# Minibinder mutations against a rubrerythrin diiron-binding protein

The target was the rubrerythrin diiron-binding domain-containing protein from Caldisericota.

Target sequence: MDKRQSILVEAMEIELNGIELYKSASEKTDDSQARKAFMFLSNEELKHYNTLKKIFDSISKGNGFKIELPIFEVPSFDKIFSDDFRANLKGKNFEFSAISTGMLLEKASINFYRKQKENSITEKEKELFETLEKWEEEHLRILERDYNDIKEKFWIDNKFYPF

Starting binder: MLTPEQEKKYEELLDELHEYSLKSIIEALEEFKKLGVSPEELRKQYGAMLEAFAAKSQVIDDFFDEVEKENDEAENQ

Predicted complex (target, then binder):
Amino acid sequence: MDKRQSILVEAMEIELNGIELYKSASEKTDDSQARKAFMFLSNEELKHYNTLKKIFDSISKGNGFKIELPIFEVPSFDKIFSDDFRANLKGKNFEFSAISTGMLLEKASINFYRKQKENSITEKEKELFETLEKWEEEHLRILERDYNDIKEKFWIDNKFYPF
Amino acid sequence: MLTPEQEKKYEELLDELHEYSLKSIIEALEEFKKLGVSPEELRKQYGAMLEAFAAKSQVIDDFFDEVEKENDEAENQ
């Protein structure tokens, strides 16, 4: 398998993890605002996955590294969780679990795309991975806003892993 | 309002939950690399992982219940 295709497979695996994490969170939360936000995040990861798959398929067909980025939507929400959630955290352990897990997965995605951007040989590869890095940074920012209201600084500052 | 001792306990509980979640995510990512896991099975695995973390995080609810009890005792002095 082409080295570029191996990297794309790793990227698609990370995106699929994000798709299914956020879809599972959306299906299980009782907070209707969070449900919509998690579905939005899942659909964003699906756009990343489909972009990567199209590039993978293009290489397989002998057409090279062709990028067709989808038009992605700006989130219509500033906060994942309702004001009611933030006022009373007792009994909201599932939602805390979802946001904490999502932040870790986004950090893993950011680190992966940053590494691939730095290792890219062509400007098209660099542009792809920089774009995906920025998209995942936006997702992390969304999650961090609500997490910081709940707050544990330790989750963000001390537990980076390289990917 | 947390006392310094209560703050230290809270931070320790959050550290333990963070380590648990981080280990769970690493394991999930490694399991998916086997490529034998369908999207629906992966979704079930994430659902189970989120529920397990939520159950583990019950220690935070218990901590705040204890803080409330301690504060009530201090106010009754």

All structures and binding outcomes were computed rather than measured.

## Candidate 1

Mutating the binder's tyrosine 46 to asparagine and phenylalanine 53 to leucine was predicted to impair binding. In the binder's second helix, Tyr46 had hydrogen-bonded to target Asn17 and rested against Glu20 and Leu21, while Phe53 covered target Phe96, Ser97 and Ser100. Both rings were lost together, and no reliable complex emerged. The starting design remained the incumbent.

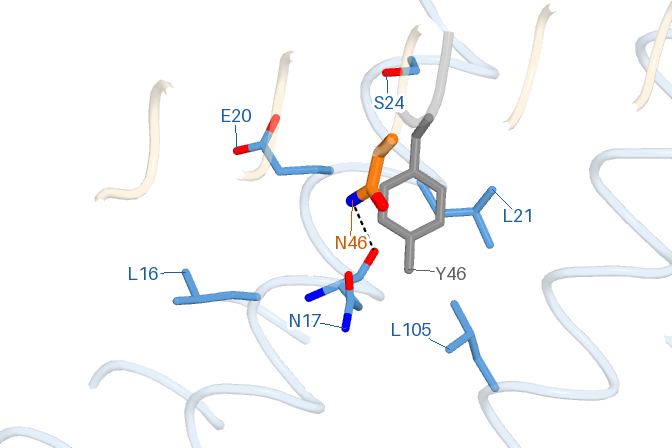
Tyrosine 46 to asparagine, with the old side chain gray, the new one orange, and target residues including Asn17, Glu20 and Leu21 blue. In every panel, a dashed line is a polar contact in that particular model; the discussion ignores those that don't recur across predictions.

## Candidate 2

With leucine 17 to alanine, the binder's predicted hold loosened. This first-helix leucine had only grazed target Trp155, so its contacts did not explain the loss. The mutant could not be placed reliably.

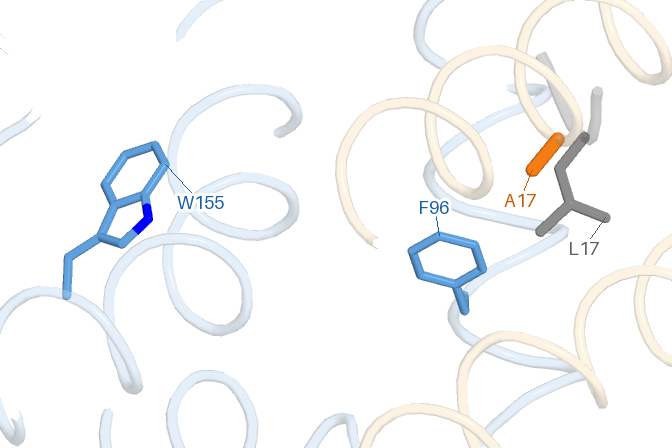
Leucine 17 to alanine, near target Phe96 and Trp155.

## Candidate 3

With serine 21 to lysine, predicted binding held roughly steady. The first-helix serine had lain against target Trp155, whereas lysine brushed Ser97 and Ser100. The binder shifted, gaining contact with target Phe160 but losing a backbone hydrogen bond to Ser97, changes that may have offset each other. The incumbent stayed.

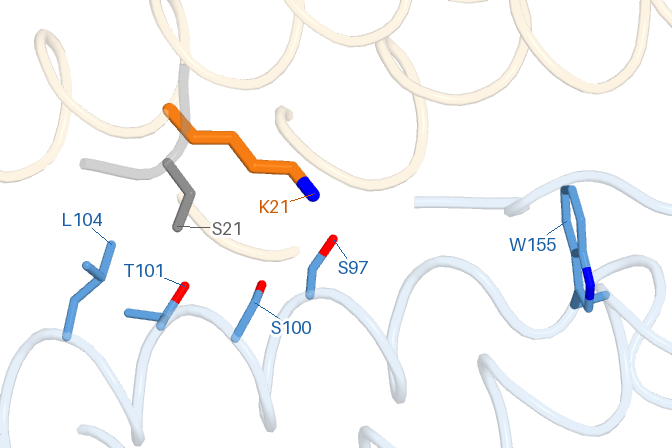
Serine 21 to lysine, with target Ser97, Ser100 and Trp155.

## Candidate 4

According to the prediction, leucine 42 to aspartate with phenylalanine 53 to tyrosine made the binder far worse at holding the target. Leu42, in the second helix, had met target Leu16, Asn17 and Glu20. No dependable pose remained. Aspartate may have been repelled by Glu20, but the new hydroxyl at position 53 could also have contributed.

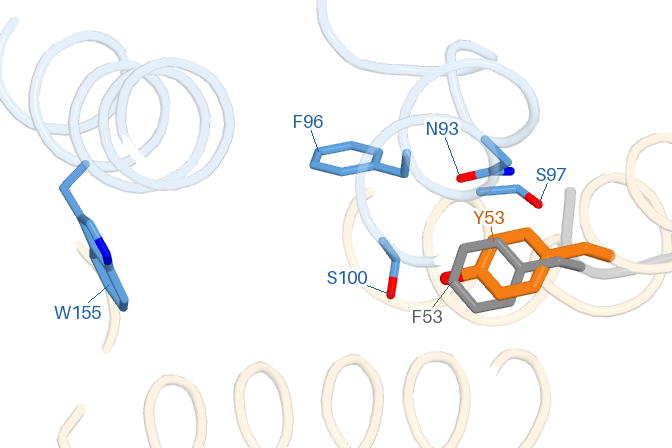
Phenylalanine 53 to tyrosine, beside target Phe96, Ser97 and Ser100.

## Candidate 5

Leucine 14 to methionine was predicted to improve binding. The first-helix leucine had leaned on target Glu152, while methionine lightly touched Phe96 and Tyr147. A flexible, nonpolar chain may have suited these aromatic neighbors, although such faint contacts offered little explanation. This candidate became the incumbent.

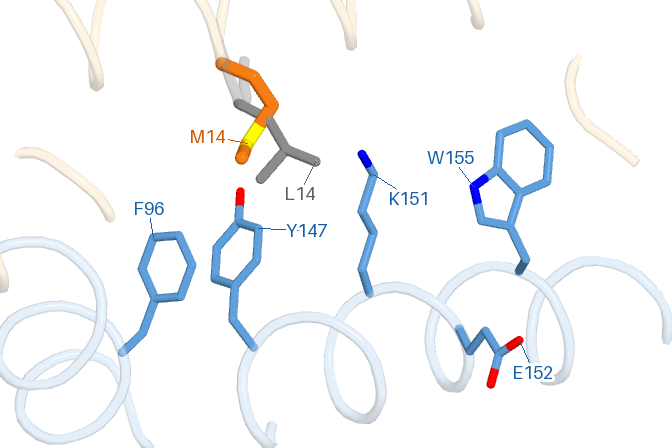
Leucine 14 to methionine, with target Phe96, Tyr147 and Glu152.

## Candidate 6

With leucine 50 to asparagine, the modelled hold loosened greatly. Leu50, in the second helix, had nestled among target Leu21, Ala25, Phe94 and Thr101, its backbone hydrogen-bonding to Ser97. The mutant had no credible pose, plausibly because burying an amide in this largely hydrophobic pocket meant shedding water without finding adequate hydrogen-bond partners.

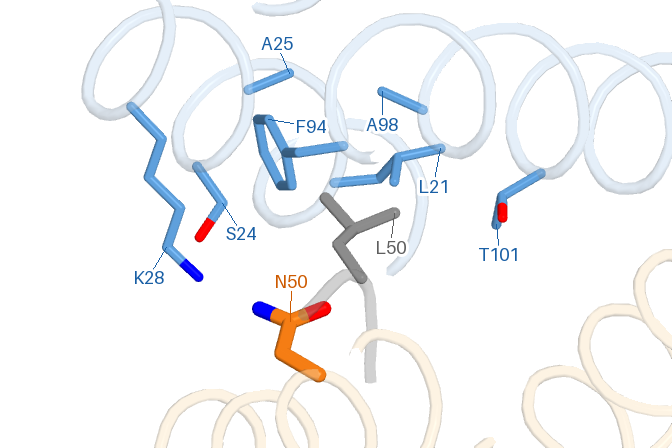
Leucine 50 to asparagine, among target Leu21, Ala25, Phe94 and Thr101.

## Candidate 7

With lysine 33 to arginine, predicted binding weakened. The first-helix lysine had formed a salt bridge with target Glu10, whereas arginine only skimmed Glu13. Binder Glu7 also lost contact with target Trp155. Keeping the positive charge thus did not preserve the ion pair.

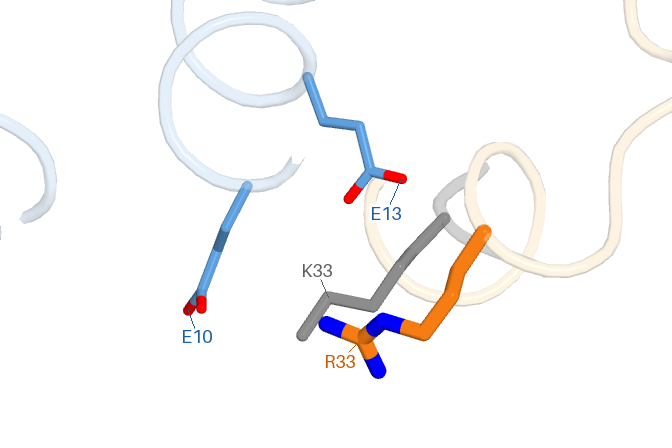
Lysine 33 to arginine, near target Glu10 and Glu13.

## Candidate 8

Glutamate 31 to threonine with tyrosine 46 to asparagine was predicted to make the binder far worse at holding the target. No trustworthy complex formed. Glu31, in the first helix, had made no lasting target contact, so losing Tyr46 from target Asn17, Glu20 and Leu21 was the likelier cause, though it was not isolated.

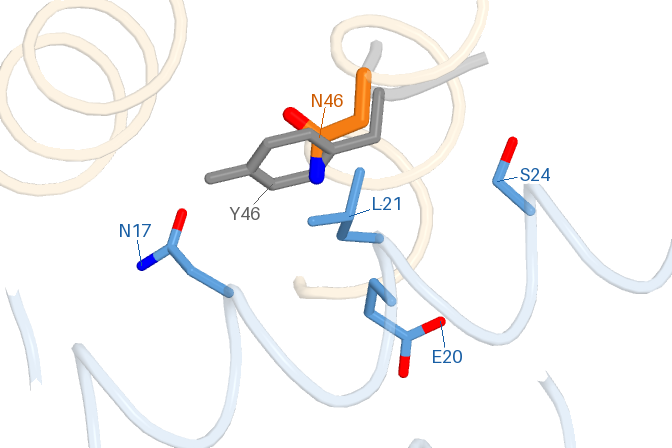
Tyrosine 46 to asparagine, overlaid on the earlier design's pose beside target Asn17, Glu20 and Leu21.

## Candidate 9

Alanine 54 to serine was predicted to impair binding severely. The second-helix alanine had sat against target Asn93 and Phe94, and the mutant's position was uncertain. Serine may have pushed a hydroxyl into a snug site, and it also favors helices less than alanine does.

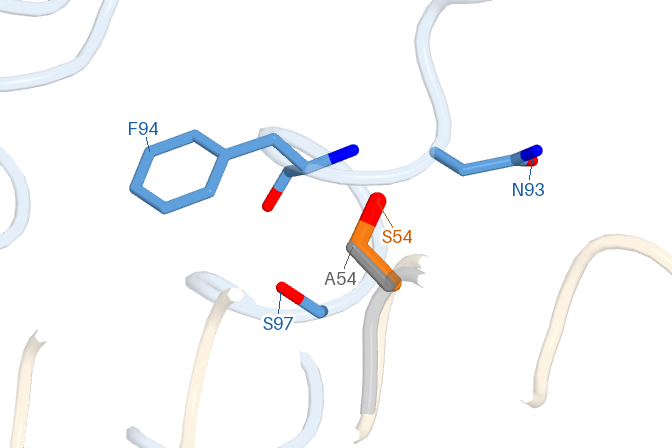
Alanine 54 to serine, beside target Asn93 and Phe94.

## Candidate 10

With tyrosine 46 to histidine, the computed hold loosened sharply. No reliable pose was found. Histidine's smaller, more polar ring presumably could not both reach target Asn17 for a hydrogen bond and cover Leu21, as tyrosine had.

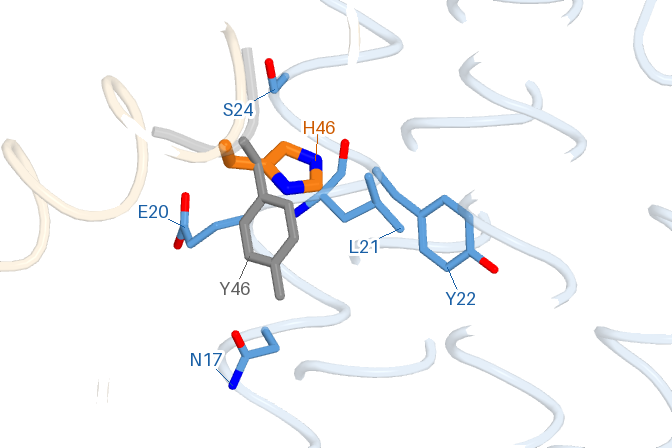
Tyrosine 46 to histidine, overlaid on the earlier design's pose near target Asn17, Glu20 and Leu21.

## Candidate 11

With tyrosine 46 to valine, predicted binding weakened greatly. The binder again lacked a well-defined placement. Valine was nonpolar but short, and offered target Asn17 no side-chain hydrogen bond. Together with asparagine and histidine, it suggested that the site needed tyrosine's combination of size and polar tip.

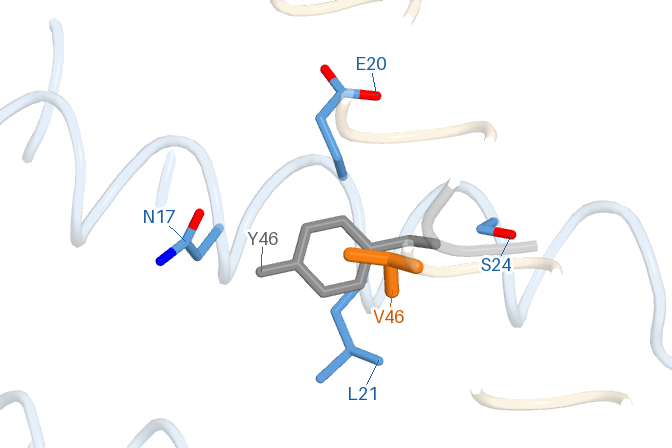
Tyrosine 46 to valine, with target Asn17, Glu20 and Leu21.

## Candidate 12

According to the prediction, serine 21 to alanine with isoleucine 25 to leucine made the binder far better at holding the target. In the first helix, Ser21 had grazed target Thr101 and Leu104, and alanine brushed only Leu104. Position 25 kept Leu104 and exchanged Thr101 for Leu105. Elsewhere, binder Arg43 gained a backbone hydrogen bond to target Ser24, and binder Lys33 lost its salt bridge. Better hydrophobic fit and helix stability were plausible reasons, but neither mutation was tested alone. Both joined Met14 in the new incumbent.

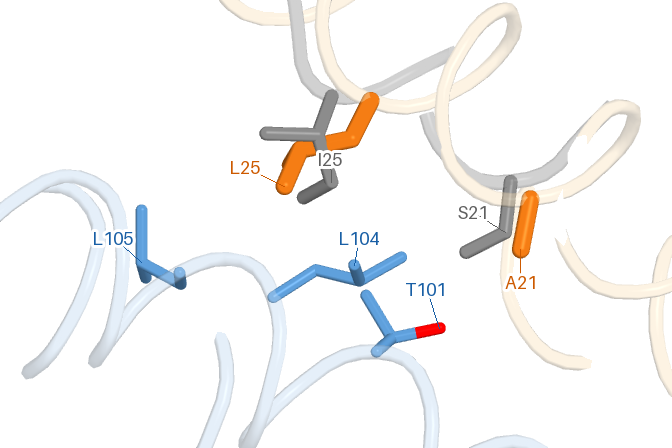
Serine 21 to alanine and isoleucine 25 to leucine, with target Thr101, Leu104 and Leu105.

## Candidate 13

Leucine 50 to glutamine was predicted to impair binding severely. Leucine had filled the target pocket of Leu21, Ala25, Phe94, Ala98 and Thr101, and the mutant gave no dependable complex. Although longer than asparagine, glutamine likely paid the same price for burying an amide.

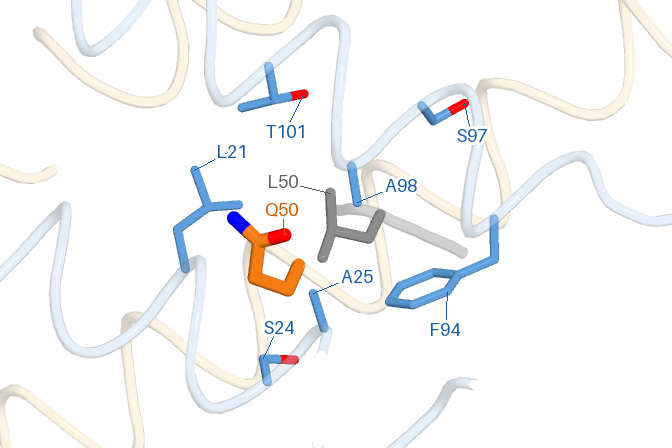
Leucine 50 to glutamine, among target Leu21, Ala25, Phe94 and Ala98.

## Candidate 14

With tyrosine 10 to leucine and alanine 21 to serine, the predicted hold loosened. Leu10, in the first helix, kept tyrosine's contact with target Trp155, and Ser21 again brushed Thr101 as well as Leu104. Binder Ser57 lost its hydrogen bond to target Asn93, while binder Phe32 gained contact with Glu13. Neither mutation could be singled out as the cause.

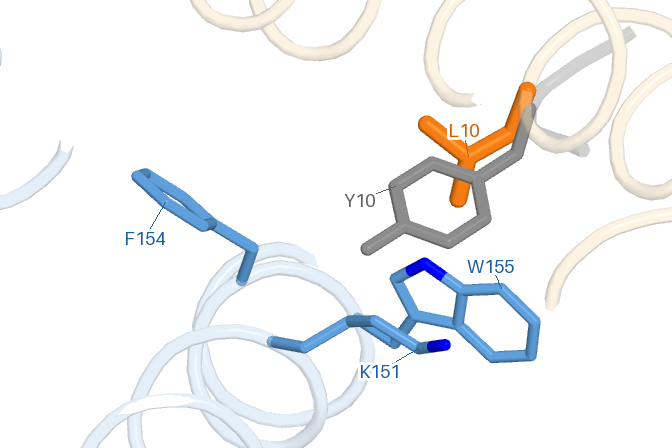
Tyrosine 10 to leucine, near target Lys151, Phe154 and Trp155.

## Candidate 15

With leucine 42 to arginine, predicted binding improved greatly. Arginine kept leucine's contacts with target Leu16 and Glu20, and added a salt bridge to Glu13 and a hydrogen bond to Asn17. Its aliphatic stem apparently stood in for leucine while its charged tip complemented the acidic surroundings. Binder Lys33 also came to rest against target Glu13. This candidate became the incumbent.

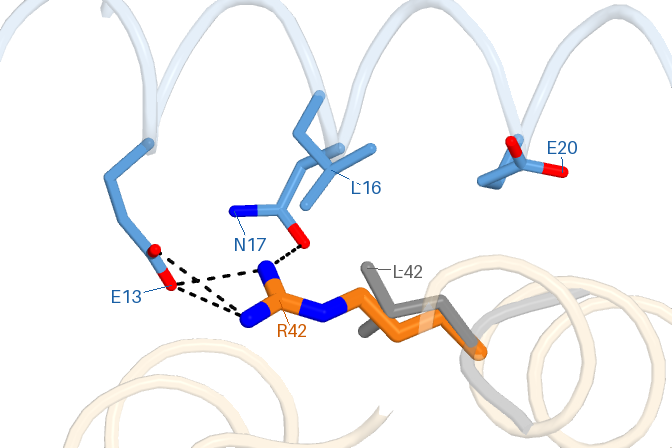
Leucine 42 to arginine, with target Glu13, Leu16, Asn17 and Glu20.

## Candidate 16

In the prediction, arginine 42 to glycine with methionine 49 to leucine made the binder worse at holding the target. Glycine lost the salt bridge and hydrogen bond, retaining only a faint touch on target Glu20. Position 49, also in the second helix, grazed target Thr101 with either residue. Binder Phe32 and Val37 met target Leu16, but binder Met14, Leu22 and Leu29 lost hydrophobic contacts. Removing arginine was the likelier cause, though unproven.

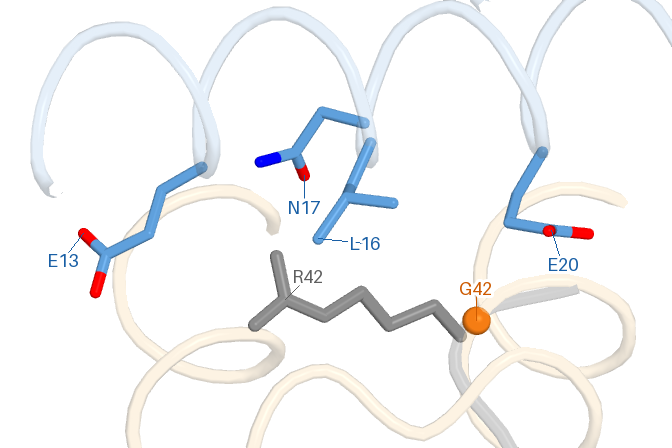
Arginine 42 to glycine, near target Glu13, Leu16, Asn17 and Glu20.

## Candidate 17

Leucine 50 to glutamine, now alongside Arg42, was again predicted to impair binding severely. This time a pose was obtained. Glutamine hydrogen-bonded to target Ser24 and kept both the Phe94 contact and the backbone bond to Ser97, but lost Leu21, Ala25, Ala98 and Thr101. The new hydrogen bond apparently could not repay the lost hydrophobic burial.

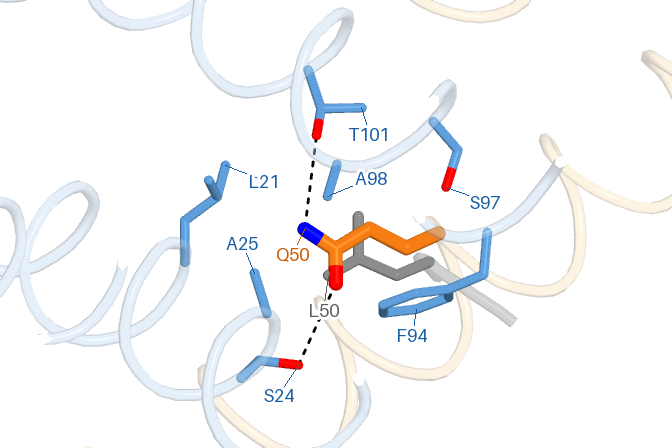
Leucine 50 to glutamine, with target Leu21, Ser24, Phe94 and Ser97.

## Candidate 18

With serine 57 to threonine, the modelled hold was essentially unchanged. Both residues hydrogen-bonded to target Asn93 and touched Phe96 from the second helix, suggesting that the shared hydroxyl mattered more than the added methyl. Binder Met14 and Phe53 lost contact with target Phe96. The incumbent was retained.

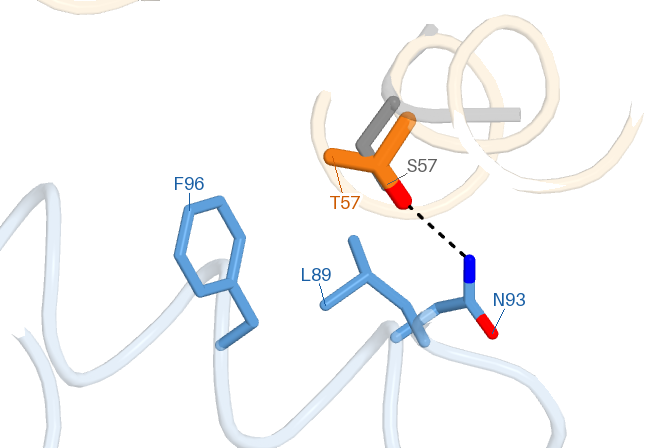
Serine 57 to threonine, beside target Asn93 and Phe96.

## Final design and target preferences

Candidate 15 was the best overall, carrying Met14, Ala21, Leu25 and Arg42. Its interface was modelled with confidence, and it was predicted to bind far better than the starting design.

Final binder: MLTPEQEKKYEELMDELHEYALKSLIEALEEFKKLGVSPEERRKQYGAMLEAFAAKSQVIDDFFDEVEKENDEAENQ

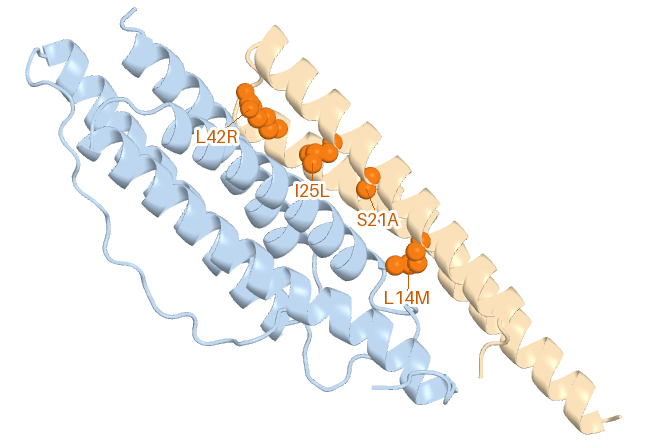
The final complex, with the target pale blue, the binder pale orange, and side chains differing from the start as orange spheres.

The predictions favored an interface carried mainly by the binder's second helix. They favored leucine at 50 in the target's hydrophobic pocket, tyrosine at 46 against Asn17 and Leu21, alanine at 54 against Asn93 and Phe94, and arginine at 42 beside Glu13 and Glu20. Either serine or threonine served at 57, and Phe53 was never changed alone. Binder Arg43, Glu51 and Asp65 formed further salt bridges, but went untested.

In the first helix, the predictions favored methionine at 14 near target Phe96, and Ala21 paired with Leu25 facing target Leu104 and Leu105. Leucine at 17 and lysine at 33 were preferred to the replacements tried. The predictions argued against amides at 50, smaller residues at 46 and serine at 54, and, less certainly because other mutations accompanied them, against aspartate or glycine at 42.